User: What chemical problem does this site on the Natranaerobiales phosphoesterase HXTX pose for a nanobody? The target sequence is: MSMENKLFLVAIPRGRLLSVASSIQRKLNEIFDIYDEKLPPLHVTIDHLTINNQDEYDKAVQIIENICHSKPPFNLQVNGFSFFGPPHKSINLYVEKTTQLQDLSLEIHEALEQEGLSSRPIYNEWEYHISLINTTFALREWSETEFTKAKELVKEWNVNMSCKVEWLELWKPKFQPHLEIEEFFTLGKGEN
The starting nanobody is: QVQLVESGGGLVQPGGSLRLSCAASRSILDFFATGWYRQAPGKERESVASHNPRGITNYADSVKGRFTISRDNAKNTVYLQMNSLKPEDTAVYYCTTFGEGGQVASWGQGTQVTVSS

Model: Histidines and hydroxyl groups lie close to aromatic rings, prolines and exposed loop backbone, so a binder has to satisfy polar groups while covering nonpolar surface. Every structure and outcome here is computed, without experimental confirmation. Numbering runs sequentially along each chain, with no antibody scheme.

User: How would you describe the impact of the nanobody mutations p.Ser50Thr and p.Glu100Asp together?

Model: Negative, the prediction says. In the starting design, CDR2's Ser50 hydrogen-bonds to the target's His88, and CDR3's Glu100 to its His43 and Thr45. The variant has no reliable pose. Threonine may crowd its neighbors or the shorter aspartate may fall short, but the effects cannot be separated.

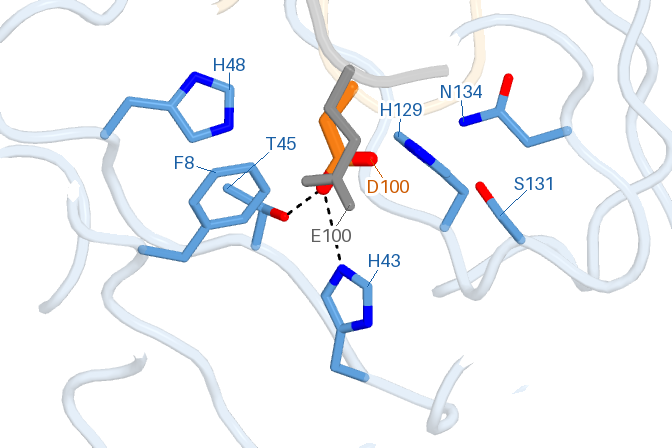
The p.Glu100Asp mutation near target His43 and Thr45, with the old side chain gray, the new one orange and target residues blue. Only one of the repeated predictions is pictured each time, with dashes for its possible hydrogen bonds; only those that persist from model to model count as bonds in the text.

User: If p.Arg26Trp were built, would it beat the current lead, still the starting design?

Model: Probably not; it is predicted to fall short. Arg26 in CDR1 only grazes the target's Gly116 and Ser118. The variant's placement is uncertain, though a rigid, bulky indole may be hard to accommodate there.

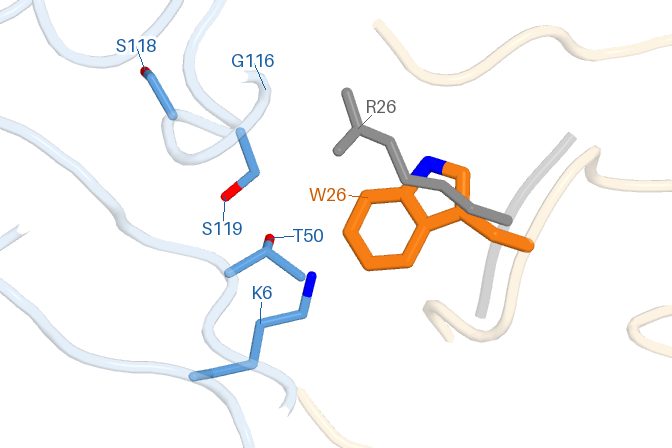
The p.Arg26Trp mutation near target Gly116 and Ser118.

User: Would p.Phe31Lys hurt the binder's grip?

Model: Yes, it is expected to weaken binding. Phe31 in CDR1 rests against the target's Lys6. No dependable pose emerges, but bringing a second positive charge to that lysine could plausibly cause repulsion.

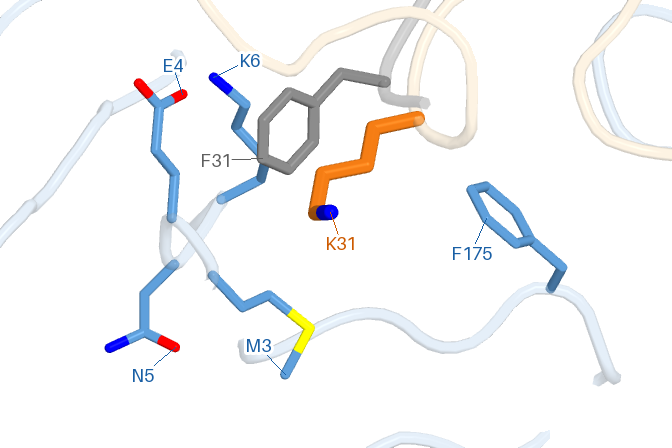
The p.Phe31Lys mutation near target Lys6.

User: How is binding affected by p.Ile56Phe?

Model: Hardly at all, as modelled. Ile56 in CDR2 contacts the target's Leu139, while phenylalanine also reaches its His88, Arg140 and Glu141. The binder's Asn58 gains a hydrogen bond to the backbone of target Pro87. The ring fits, yet the extra contacts bring no clear benefit, so Ile56 stays.

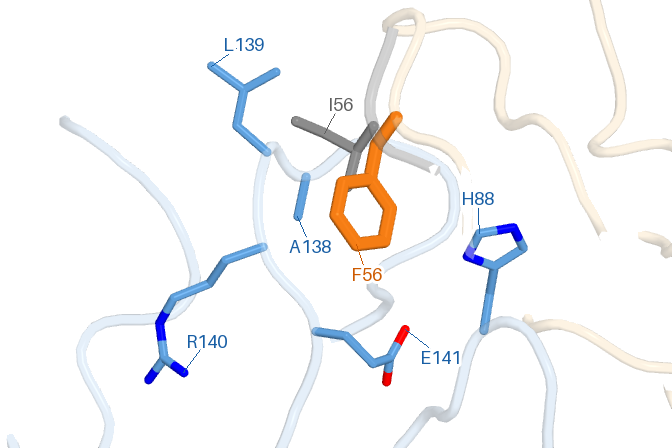
The p.Ile56Phe mutation near target His88, Leu139, Arg140 and Glu141.

User: What's the binding verdict on p.Val104Ile?

Model: Indifferent: no real change is predicted. Neither side chain at this CDR3 position makes lasting contact with the target, so the added carbon presumably has nothing to engage. Valine stays.

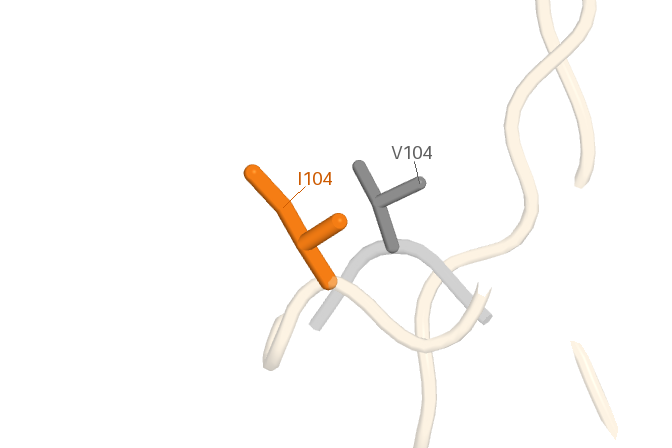
The p.Val104Ile mutation, with no target residue close enough to draw.

User: What impact do p.Phe31Val and p.Asn52Asp have together?

Model: A strongly negative one, by prediction. Besides Phe31's contact with target Lys6, the pair alters CDR2's Asn52, which hydrogen-bonds to the backbone of target Thr135, Thr136 and Ala138. Aspartate cannot donate side-chain hydrogen bonds as an amide does and may repel backbone carbonyls. With two mutations and no trustworthy pose, that remains a guess.

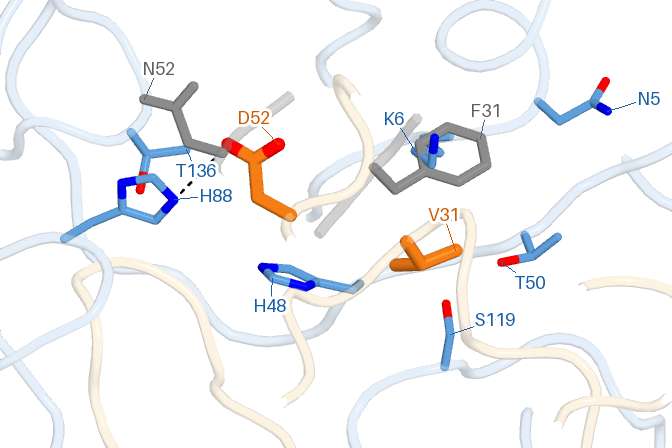
The p.Phe31Val and p.Asn52Asp mutations near target Lys6, His88 and Thr136.

User: Would a p.Ser50Gln variant outperform the current lead?

Model: Probably not; its computed binding is weaker. The binder's Ser50 sits against target Pro87 and His88. Glutamine can also hydrogen-bond, but it is much longer, and the complex is no longer placed with confidence. Space here is probably tight.

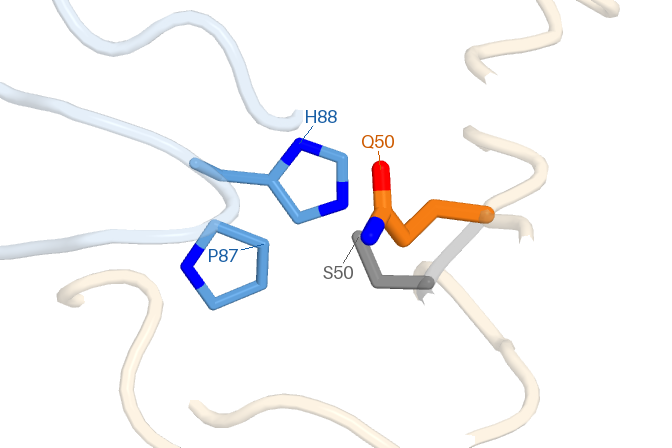
The p.Ser50Gln mutation near target Pro87 and His88.

User: Would p.Phe31Tyr with p.Arg54Pro loosen the grip?

Model: Yes, the predictions say so. Arg54 in CDR2 lies along the target's Phe137 and Leu139 and hydrogen-bonds to the Phe137 backbone. Proline lacks that reach and constrains the loop, while Tyr31 adds a hydroxyl to the ring that meets target Lys6. The pose is unresolved, and either could be responsible.

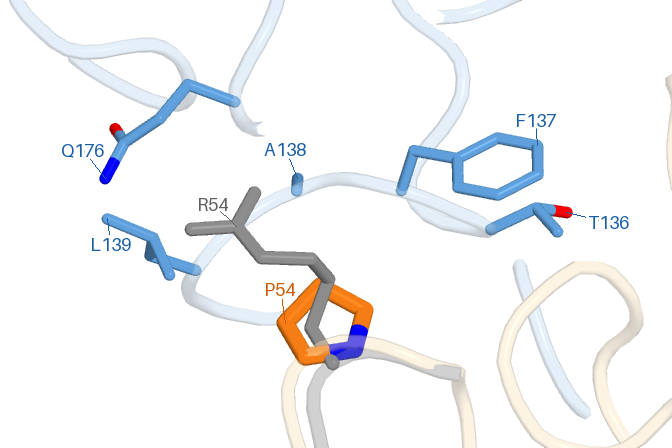
The p.Arg54Pro mutation near target Phe137 and Leu139.

User: How is binding affected by p.Phe31Thr plus p.Ala105Thr?

Model: It isn't much, in the prediction. The binder's Thr31 still contacts target Lys6, and Thr105 in CDR3 keeps alanine's contact with target Pro121. The binder's Asn58 gains a hydrogen bond to the target's Pro87 backbone, while its Gln1 loses one to target Glu113. Position 31 apparently can do without a ring, at least in this pairing. Neither mutation is kept.

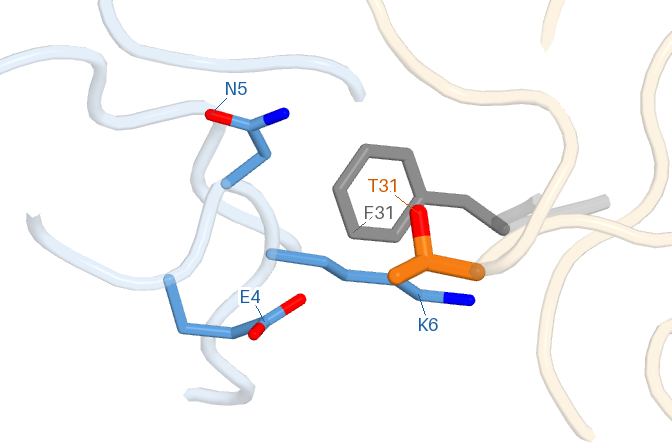
The p.Phe31Thr mutation near target Glu4, Asn5 and Lys6.

User: What's the verdict on p.Arg54Tyr?

Model: Unfavorable: weaker predicted binding. This time the binder's Arg54 changes alone, and no convincing pose results. Tyrosine might seem suited to target Phe137 and Leu139, but arginine's flexible chain and charged, hydrogen-bonding tip seem to serve that loop better.

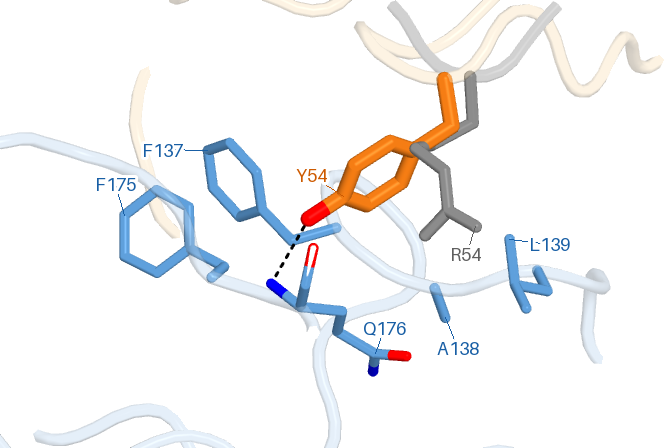
The p.Arg54Tyr mutation near target Phe137, Ala138 and Leu139.

User: How would you describe the impact of p.Phe98Tyr?

Model: Negligible, as computed. Either ring at this CDR3 position lies against target Pro87. Elsewhere, the binder's Asp30 gains a salt bridge with target Lys6 and its Phe31 reaches target Ser119, while its Gln103 loses a hydrogen bond to the target's Glu127 backbone. The hydroxyl seems merely tolerated, and Phe98 stays.

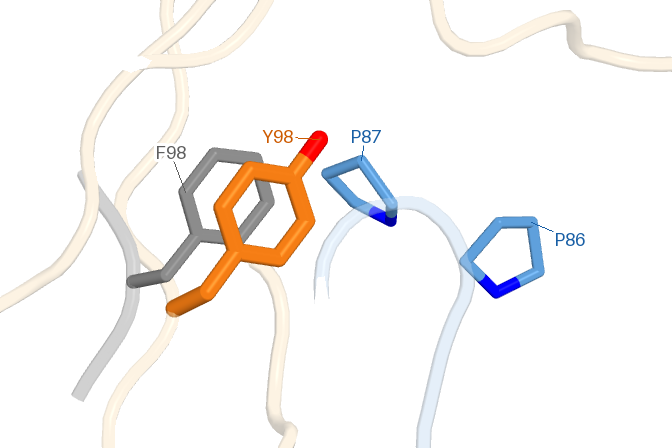
The p.Phe98Tyr mutation near target Pro86 and Pro87.

User: Would a design with p.Glu100His and p.Gly101Ile beat the current lead?

Model: Probably not; it is predicted to fall far short. In the lead's CDR3, Glu100 hydrogen-bonds to target His43 and Thr45, and the Gly101 backbone to target Ser90. The variant cannot be reliably positioned. Losing the carboxylate, adding a branched hydrophobic group among polar residues, or both could explain it.

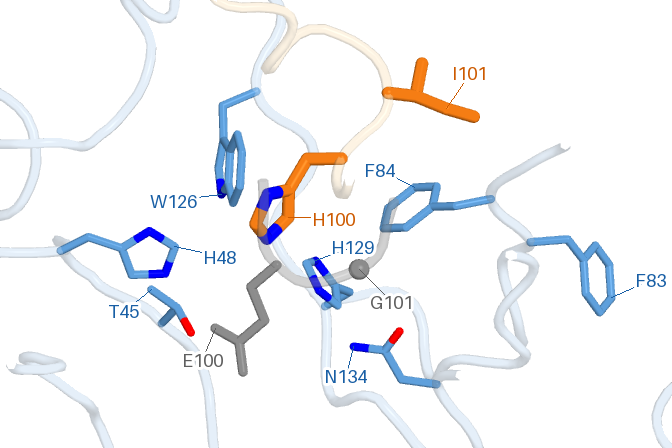
The p.Glu100His and p.Gly101Ile variant laid onto the earlier design's pose, near target Thr45, His48, Phe84 and His129.

User: Would p.Glu100Arg hurt the grip?

Model: Yes, severely, according to the prediction. The binder's Glu100 can accept hydrogen bonds from target His43 and Thr45, whereas arginine is a longer, positively charged donor. No firm pose shows the consequences, but this lone mutation suggests that the pocket prefers an acid.

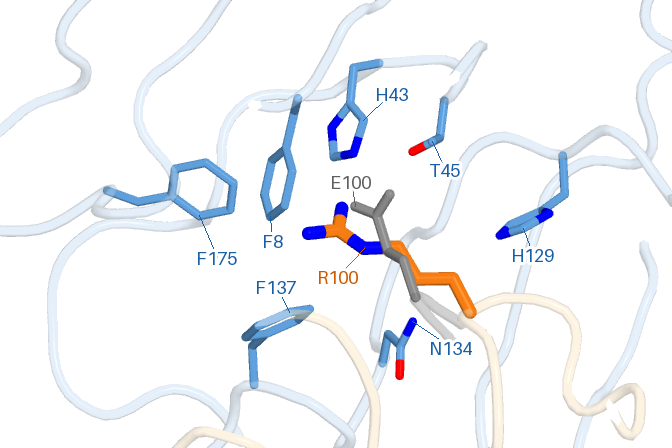
The p.Glu100Arg mutation near target Phe8, His43 and Thr45.

User: How is binding affected by p.Ser27Tyr with p.Arg54Thr?

Model: Negatively, as modelled. Ser27 in CDR1 hydrogen-bonds to target Glu4, and tyrosine would carry the hydroxyl much farther out. The binder's Thr54 probably cannot span target Phe137 and Leu139 as arginine does. The binding geometry is uncertain, and neither mutation can be singled out.

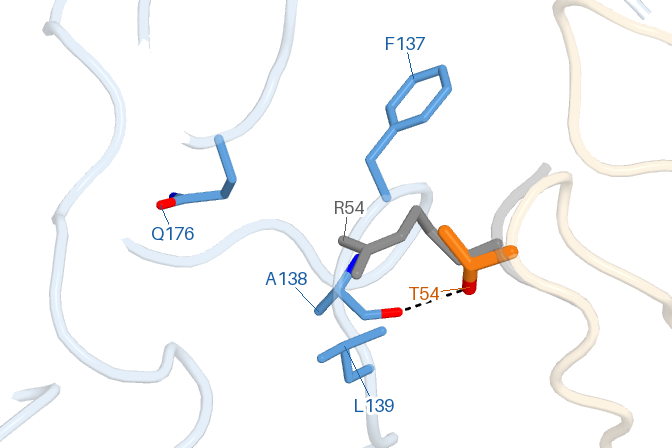
The p.Arg54Thr mutation near target Phe137 and Leu139.

User: What's the verdict on p.Gly101Ser?

Model: Favorable: stronger predicted binding, making this the current lead. The binder's Ser101 keeps glycine's backbone hydrogen bond to target Ser90, adds hydrogen bonds to target His129 and Ser131, and touches target Phe84. A small hydroxyl appears to reach polar partners that glycine leaves unused. CDR1 also adjusts: Asp30 and Phe32 engage target Lys6 in place of Phe31, Phe32 reaches target Met3, and Ala33 leaves target His88.

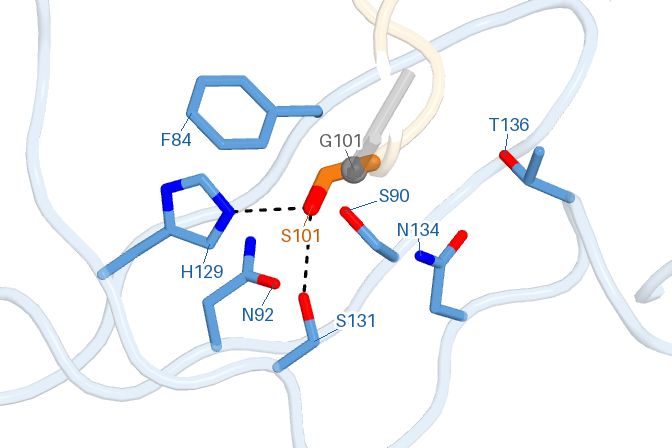
The p.Gly101Ser mutation near target Phe84, Ser90, His129 and Ser131.

User: What impact does p.Arg26Ser have on that lead?

Model: A positive one, by prediction, so it is carried forward. In the Ser101 design, the binder's Arg26 hydrogen-bonds to the target's Ser118 backbone, whereas serine just brushes target Glu4. The pose shifts: the binder's Phe31, Ala33 and Arg54 gain contacts with target Phe175, His88 and Ala138, respectively. Its Asp30 and Tyr37 lose hydrogen bonds, and its Phe32 leaves target Met3. Serine's own contacts do not explain the gain; shedding bulk may let the nanobody settle better.

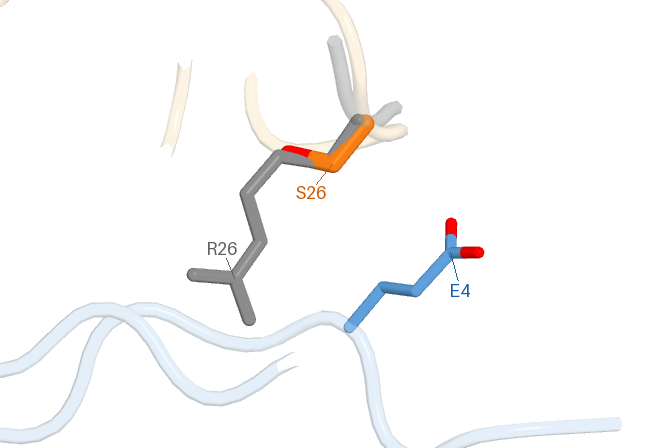
The p.Arg26Ser mutation near target Glu4, with the old binder laid onto the new pose.

User: If p.Asp30Tyr and p.Ser50Gly were added, would that beat the current lead?

Model: Most likely yes, by a wide predicted margin, and both are kept. In CDR1, Asp30 scarcely reaches target Phe175, while tyrosine packs against it. The binder's Gly50 gives up serine's hydrogen bond to target His88 and most of its contact with that loop. However, the binder's Thr34 now hydrogen-bonds through its backbone to His88, its Tyr37 regains a hydrogen bond to the target's Pro86 backbone, and its Ser47 moves from target Pro87 to Pro86. Aromatic packing and extra room for the loop may both help, but neither is isolated.

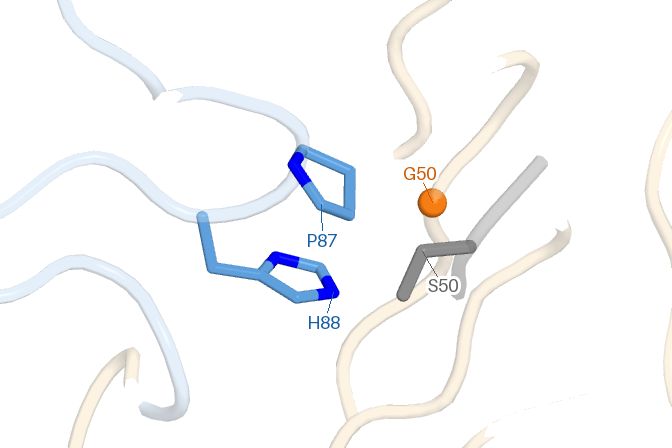
The p.Ser50Gly mutation near target Pro87 and His88.

User: Which design is best overall?

Model: The one combining p.Arg26Ser, p.Asp30Tyr, p.Ser50Gly and p.Gly101Ser. It has a confidently modelled interface and is predicted to bind far better than the start. Its sequence is: QVQLVESGGGLVQPGGSLRLSCAASSSILYFFATGWYRQAPGKERESVAGHNPRGITNYADSVKGRFTISRDNAKNTVYLQMNSLKPEDTAVYYCTTFGESGQVASWGQGTQVTVSS

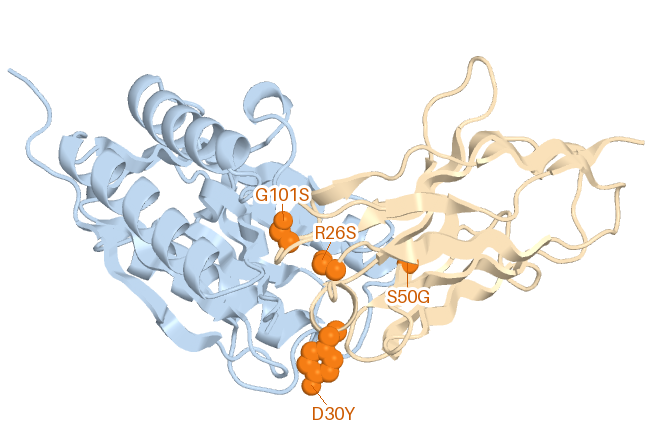
The whole final complex, with the target pale blue, the binder pale orange and side chains that differ from the start as orange spheres.

User: What does this target want from a binder?

Model: The predictions favor an acid and a small hydroxyl side by side in CDR3. In the best design, Glu100 hydrogen-bonds to target His43, Thr45 and His48, and Ser101 to target His129. Nearby, the binder's Phe98 covers target Pro87 and His88, and its Gln103 lies against target Phe84 and Trp126.

In CDR2, they favor keeping Asn52's amide against the target backbone at Thr135 and Ala138, and Arg54's long cationic chain, which lies along target Phe137 to Leu139 and ends up in a salt bridge with target Glu37. Small residues are favored at binder positions 26 and 50, and an aromatic at 30 facing target Phe175, although Tyr30 and Gly50 are supported only as a pair.

Larger hydrophobic side chains at binder positions 56 and 104, or a hydroxyl at 98, offer no clear predicted gain. The predictions argue against bulk at 26 or 50, lysine at 31, replacing Arg54 and, most strongly among single mutations, reversing the charge at 100.